Side-chain swaps in a nanobody against an Azospirillum DUF6916 protein

The target is a DUF6916 domain-containing protein from Azospirillum.

Target sequence: MTELRALSSALFGPHLNTVFTMVSEEGLEIAATLVACNEHPRNTMRGTLRTAFDLLLECPAEEVPHFNGASFTISHPAVGSFGPVYVERINPATPAGADKAVFQIIFN

Starting nanobody: QLQLVESGGGLVQAGGSMRLSCAASRNIKYDPVGWHRQAPGKQRELVAKISTLTTTYADSVKGRFTISRDNTKNTVYLQMNSLKVEDTAVYYCAAADFEDGRTYWGQGTQVTVSS

Predicted complex (target, then binder):
């Protein structure tokens, strides 16, 4: 299990468009594709912390129940496992994505 | 609230087969569902679990038991083959409702394997 504070955007960038598995404490399993890894540079911490970033993942909406957010342990063959982390379900950015479930994970 | 009703238990000779059914009161397409068993004097143990992506089995039943789901009937099955006397137990169906965070249990069905 990789420590959350050791995660950086650089770890995920090589794995855009690959599938991550998310598992809740209740055992709900979601396979979702990493579609974005976005950095949000900050001046709040001097050199001791990673740059803040988020991950966007998606899957067909029909493959998941409705929920607003939940904690998941997340895994990928090349990245390993990390979590639990809070995963928020957000609205697709465009009407063309209306059949997708879109998930956001924020690392501050 | 989710209700679960097990059926299909009974008496079977060792080496025989039996299928248990767990009927749910609503769609359980996304919910993880497990079969557990409790033999006299023993703790309840997970036998098999089915989720959307994976199935898992206790080592003692691998290769002999198969869990499956029919979402059109809101039913989860446990096919038990090559039954052994040590499989004798009350079998319980349990489902985790992701939306309310609760685990729901059926009343159980007795399986007795005679030699």
């Amino acid at each position: 299990m990789t420590e959350l504070r050791a995660l950086s955007s650089a770890l995920f960038g090589p794995h855009l468009n690959t599938v991550f598995t998310m598992v809740s404490e209740e055992g709900l399993e979601i396979a979702a594709t990493l579609v974005a890894c976005n950095e949000h540079p900050r001046n709040t911490m001097r050199g001791t912390l990673r740059t803040a970033f988020d991950l966007l993942l998606e899957c067909p909406a029909e493959e998941v129940p409705h929920f607003n957010g939940a904690s998941f342990t997340i895994s990928h063959p090349a990245v390993g496992s990390f979590g639990p982390v809070y995963v928020e379900r957000i609205n697709p950015a465009t009407p063309a994505g209306a059949d997708k479930a879109v998930f956001q994970i924020i690392f501050n | 609230q989710l209700q679960l009703v097990e059926s299909g238990g009974g008496l079977v000779q060792a080496g025989g087969s039996m299928r248990l059914s767990c009927a749910a009161s609503r769609n359980i397409k996304y919910d993880p569902v497990g079969w557990h068993r409790q033999a006299p004097g023993k703790q309840r143990e997970l036998v098999a679990k089915i989720s959307t992506l994976t199935t898992t089995y206790a080592d003692s039943v691998k290769g002999r038991f198969t869990i499956s789901r029919d979402n059109t009937k809101n039913t989860v099955y446990l096919q038990m083959n090559s039954l052994k006397v040590e499989d004798t137990a009350v079998y319980y169906c349990a489902a985790a409702d992701f939306e309310d965070g609760r685990t729901y249990w059926g009343q159980g069905t007795q399986v007795t394997v005679s030699s």

Every structure and effect described here comes from a computed prediction of the interface, and none is measured.

The first variant carries A96Y in the nanobody's CDR3 loop (residues are numbered sequentially along each chain), and it is disfavored by the calculation. The swap replaces a methyl group with a large aromatic side chain. Neither the starting nanobody nor the variant can be placed reliably on the target, so no contacts explain the result. The starting design remains the parent sequence, the best so far and the one on which new swaps are made.

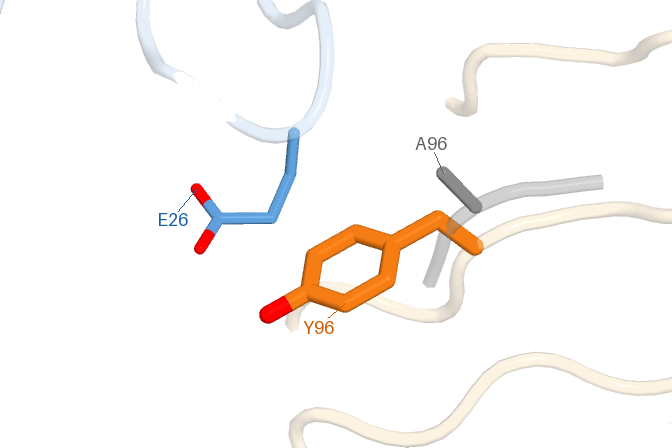
The A96Y swap with target Glu26, showing the old side chain in gray, the new one in orange and the target in blue. Throughout, dashed lines are the polar contacts of just the one model drawn; the description keeps to bonds found in a majority of the models.

With T54S, in CDR2, the modelled interface is essentially unchanged. Serine keeps threonine's hydroxyl and drops its methyl group. The binding mode stays uncertain with either residue, and the parent sequence keeps Thr54.

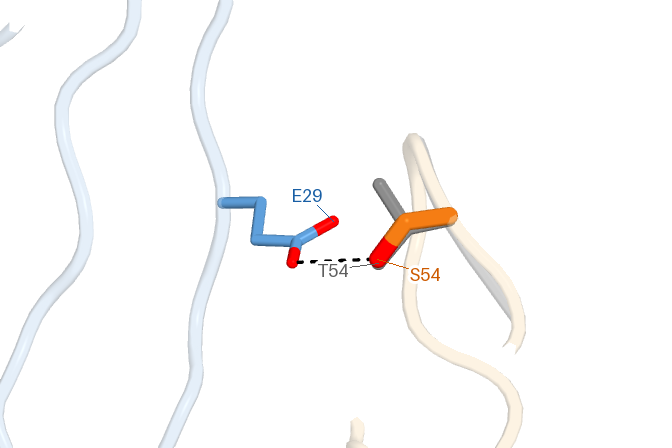
The T54S swap with target Glu29.

Also in CDR2, T52Y/L53P makes the modelled interface deteriorate. Tyrosine adds bulk, while proline restricts the backbone and removes its amide hydrogen. There is still no dependable picture of the complex, and the effects of the two swaps cannot be separated.

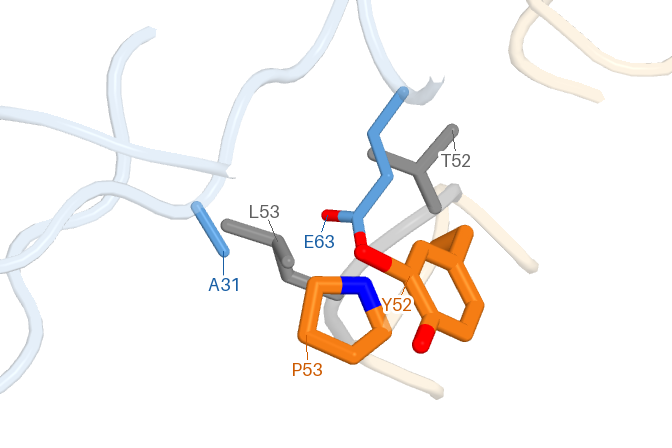
T52Y/L53P with target Ala31 and Glu63, the old binder overlaid on the new pose.

Y30N/F98S changes CDR1 and CDR3 together, and the calculation disfavors it. Both swaps trade an aromatic ring for a small polar group, leaving less surface to bury. That could be the cost, but with the nanobody's placement unresolved before and after, it is only a guess.

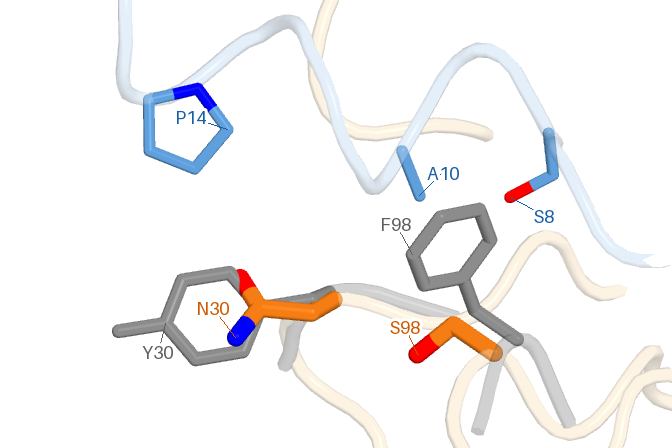
Y30N/F98S with target Ser8, Ala10 and Pro14, the old binder overlaid on the new pose.

Next comes D97V in CDR3, and the modelled interface improves. The nanobody now takes up a defined position, although Val97 itself makes no consistent contact with the target. The benefit is therefore probably indirect. Removing a negative charge may ease the approach to a site rich in glutamates, or the branched valine may help shape the loop. This variant becomes the parent sequence.

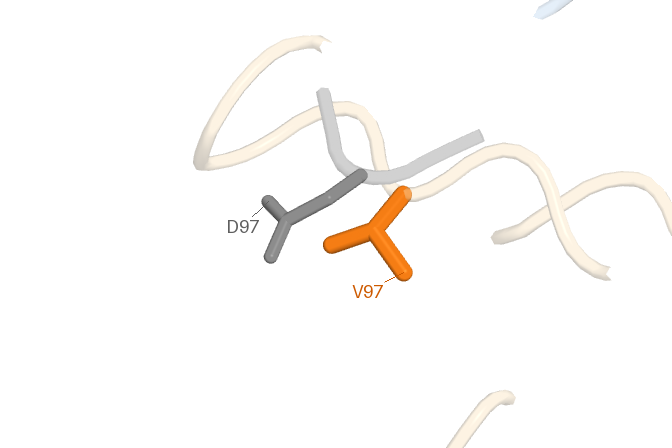
The D97V swap, with no target residue near enough to be drawn.

K29N, in CDR1, is strongly disfavored. The nanobody's Lys29 only grazes target Glu62, yet with asparagine in its place the complex can no longer be modelled with confidence. So light a contact hardly explains so large a loss. One possibility is that lysine's positive charge attracts the acidic helical patch at target Glu62 and Glu63 even without close contact.

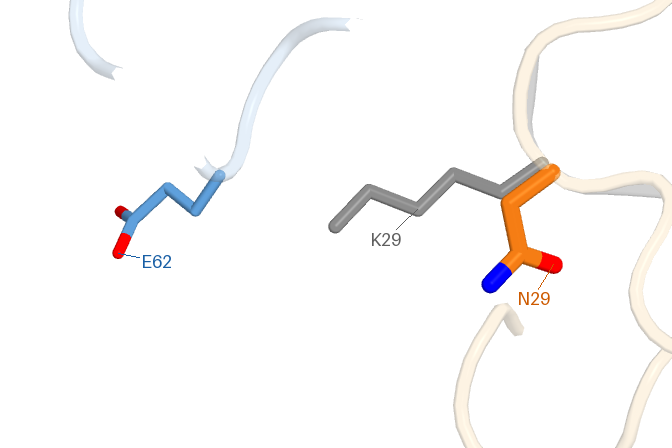
The K29N swap with target Glu62.

When T52Y is made alone, the modelled interface deteriorates. The parent's Thr52 forms a hydrogen bond to the backbone of target Glu29, in a strand. Tyrosine instead lies against target Glu63 and hydrogen-bonds to it. Nanobody Leu53 gains contact with target Ile30, but nanobody Tyr30 loses target Glu62 and nanobody Phe98 loses target Pro65. The larger side chain seems to find its new partner at the expense of the surrounding fit.

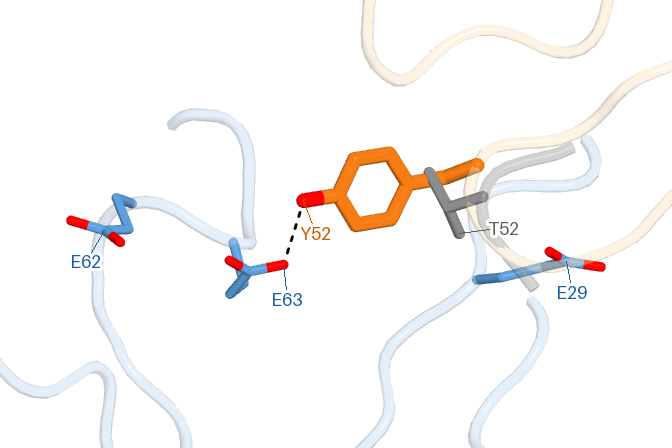
The T52Y swap with target Glu29, Glu62 and Glu63.

The calculation disfavors K29R/T52R as well. Where lysine only brushes target Glu62, Arg29 hydrogen-bonds to its backbone. Arg52 gives up threonine's bond to target Glu29 and engages target Glu63 through packing, a salt bridge and a hydrogen bond to its backbone. Meanwhile nanobody Tyr30 loses touch with target Glu62. Neither swap can be blamed alone, though the change at position 52 resembles the tyrosine case. An attractive new charge pair does not guarantee a better predicted interface.

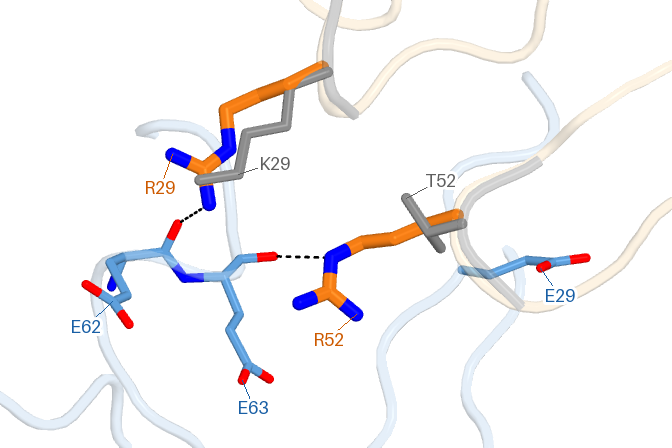
K29R/T52R with target Glu29, Glu62 and Glu63.

After F98L in CDR3, the modelled interface deteriorates sharply. In the parent sequence, Phe98 nestles among target Ser24, Glu26, Leu28, Pro65, Phe67 and Ala70, a largely nonpolar patch assembled from strands and loops. With leucine there, the nanobody has no reliable placement. Leucine is hydrophobic too, so this patch appears to need the size and flat shape of the ring as well.

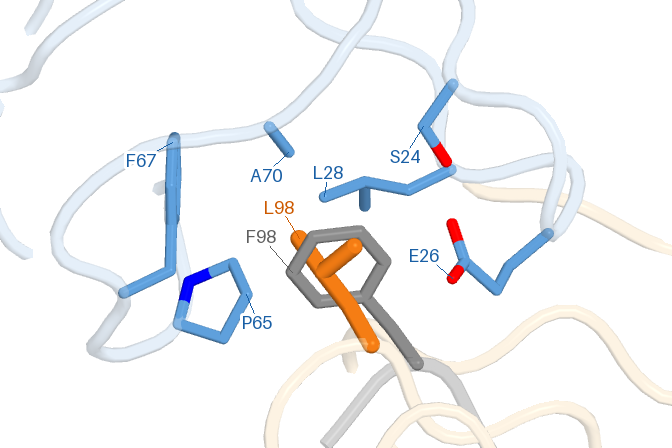
The F98L swap with target Ser24, Glu26, Leu28, Pro65, Phe67 and Ala70.

P32V/E99L pairs a CDR1 swap with a CDR3 swap, and the modelled interface improves greatly. Val32 rests against target Gly27, as proline does. Glu99 has no stable partner, whereas Leu99 touches target Ala70 and uses its own backbone to hydrogen-bond to target Glu26. Elsewhere, nanobody Tyr30 gains a hydrogen bond to the backbone of target Val64, and nanobody Ser51 gains bonds to target Glu29 and the backbone of target Gly27. Tyr30 gives up its packing against target Glu62, and Phe98 its contact with target Glu26.

All three loops thus adjust their contacts. Shedding another negative charge near an acidic surface may help, as may freeing CDR1 from proline, but this variant cannot divide the credit. Both swaps join D97V in the parent sequence.

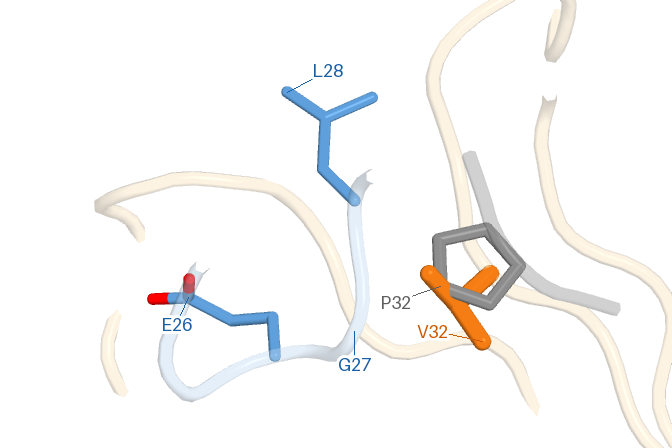
The P32V swap with target Glu26, Gly27 and Leu28.

Made on this new parent sequence, T52Y is heavily disfavored. Thr52 now sits against target Leu28 besides bonding to the backbone of target Glu29, and tyrosine exchanges both for contact with target Glu63. The hydrogen bonds from nanobody Tyr30 to target Val64 and from nanobody Ser51 to target Gly27 disappear, along with Ser51's packing against target Glu29. The penalty is larger than before, perhaps because a closer fit has more to lose from a bulky residue.

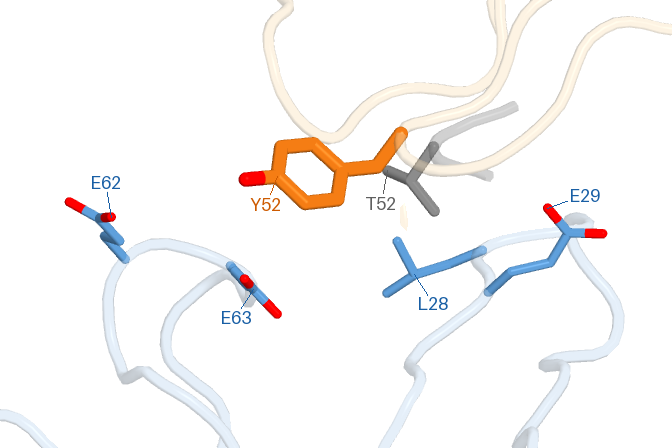
The T52Y swap with target Leu28, Glu29, Glu62 and Glu63.

F98Y adds a hydroxyl to the CDR3 ring, and the modelled interface deteriorates severely. Phe98 is surrounded here by target Ser24, Leu28, Pro65, Phe67, Ala70 and Phe72, while the tyrosine variant yields no trustworthy arrangement. A buried hydroxyl needs room and a hydrogen-bond partner, and this pocket may offer neither. Together with the leucine result, that suggests a narrow preference for phenylalanine.

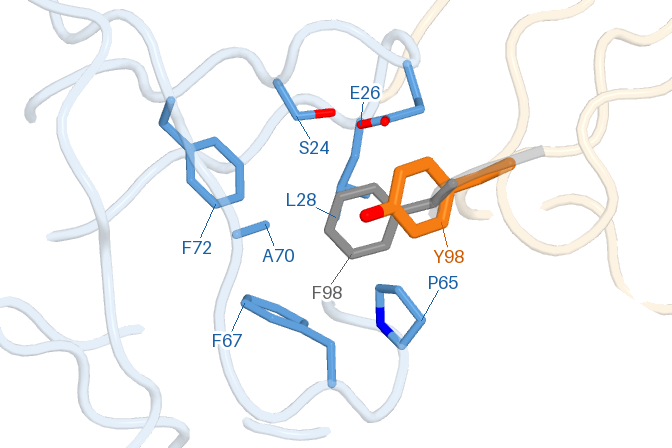
The F98Y swap with target Ser24, Glu26, Leu28, Pro65, Phe67, Ala70 and Phe72.

Back in CDR1, the calculation strongly disfavors K29H. In the current parent sequence, Lys29 hydrogen-bonds to the backbone of target Glu62, but histidine holds no lasting contact. Nanobody Ser51 also loses its bond to target Gly27 and its packing against target Glu29, and nanobody Leu99 loses its bond to target Glu26. Like asparagine, histidine is shorter than lysine and mostly uncharged, so reach, charge or both probably matter here.

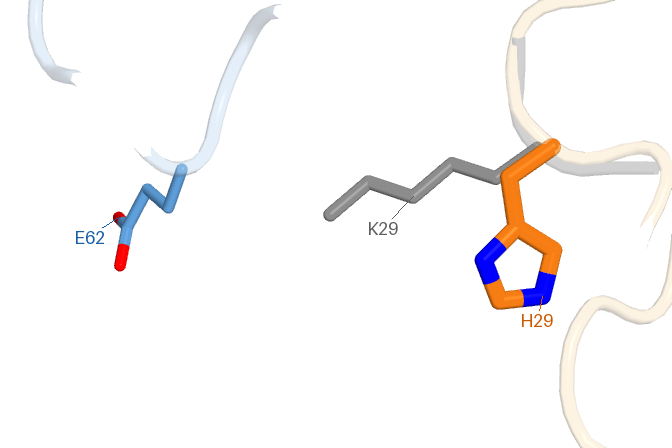
The K29H swap with target Glu62.

One position along, Y30R causes a large deterioration in the modelled interface. The nanobody's Tyr30 lies across target Glu63, Val64 and Pro65 and hydrogen-bonds to the backbone of target Glu62 and Val64. With arginine, the binding mode becomes uncertain. A positive residue might look well suited to the nearby glutamates, but a flexible, charged chain apparently cannot stand in for the ring.

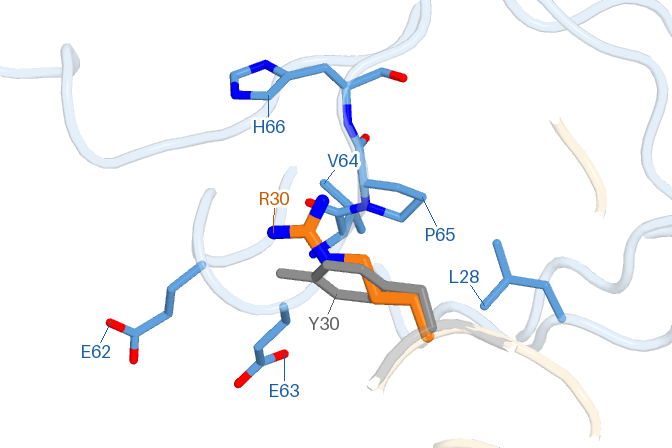
Y30R overlaid on the earlier design's pose, with target Leu28, Glu62, Glu63, Val64, Pro65 and His66.

At the same position, Y30F is favored by the calculation. Phenylalanine gives up tyrosine's hydrogen bonds, keeps the contacts with target Glu63, Val64 and Pro65, and adds target Leu28. The ring therefore seems to be the useful part of the residue. A hydroxyl must shed water to enter an interface, and its bonds here may not repay that cost. Phe30 is carried into the parent sequence.

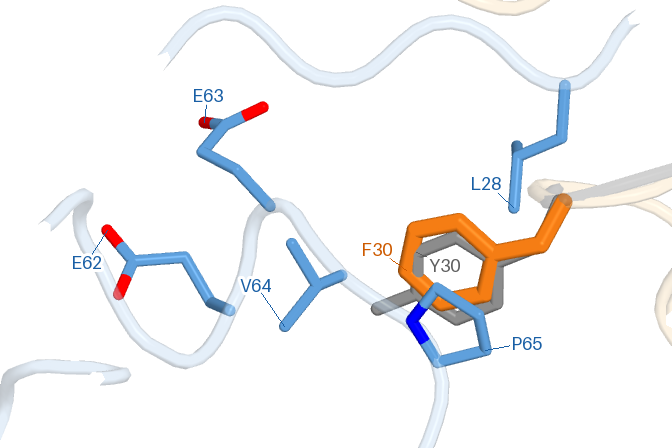
The Y30F swap with target Leu28, Glu62, Glu63, Val64 and Pro65.

With V32A in CDR1, the modelled interface deteriorates steeply. In this parent sequence Val32 touches target Glu26 and Gly27, while alanine reaches only Gly27. Nanobody Leu53 picks up target Ile30, but nanobody Thr52 loses target Leu28 and nanobody Leu99 loses target Ala70. Valine's branched side chain may fill space beside the target's glycine and so keep the neighboring loops seated. Val32 stays.

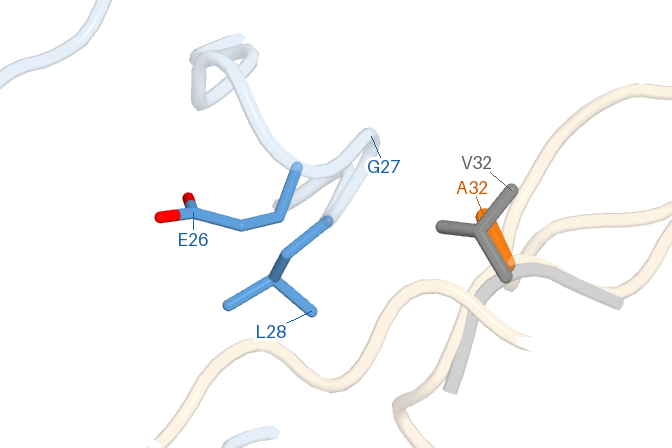
The V32A swap with target Glu26, Gly27 and Leu28.

The best design overall is Y30F/P32V/D97V/E99L. The calculation favors it by a wide margin over the starting nanobody, and its interface is predicted with confidence.

Final nanobody: QLQLVESGGGLVQAGGSMRLSCAASRNIKFDVVGWHRQAPGKQRELVAKISTLTTTYADSVKGRFTISRDNTKNTVYLQMNSLKVEDTAVYYCAAAVFLDGRTYWGQGTQVTVSS

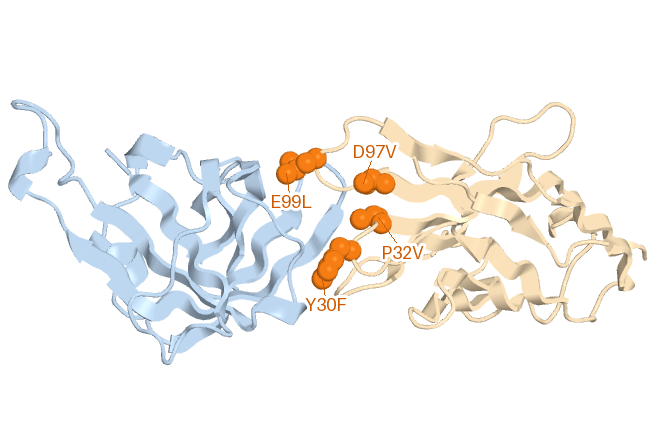
The whole final complex, with the target in pale blue, the binder in pale orange and the side chains that differ from the start as orange spheres.

Against this target, the predictions favor a binder that brings nonpolar rings to a hydrophobic patch bordered by glutamates. Nanobody Phe98 sits among target Ser24, Leu28, Pro65, Phe67, Ala70 and Phe72, while nanobody Phe30 covers target Leu28 and the stretch from Glu63 to Pro65. Phenylalanine is preferred to tyrosine at both positions. Close by, the calculation favors a long, positive lysine at binder position 29, reaching the backbone of target Glu62, and valine at position 32, against target Glu26 and Gly27.

CDR2 supplies much of the polar side of the modelled interface. Its Ser51, Thr52, Leu53 and Thr54 all hydrogen-bond with target Glu29, through side-chain or backbone atoms, and position 52 does best as the small threonine. In CDR3, the favored design has uncharged residues on either side of Phe98. Val97 appears to help indirectly, and Leu99, introduced only together with Val32, contacts target Glu26 and Ala70.

For predicted binding, the things to avoid in the nanobody are bulk at position 52, a shorter neutral residue at 29, alanine at 32, aspartate at 97, and either removing the ring or adding a hydroxyl at 30 or 98. Arginine is no easy answer to the target's acidic surface either, since both variants that introduce it are disfavored.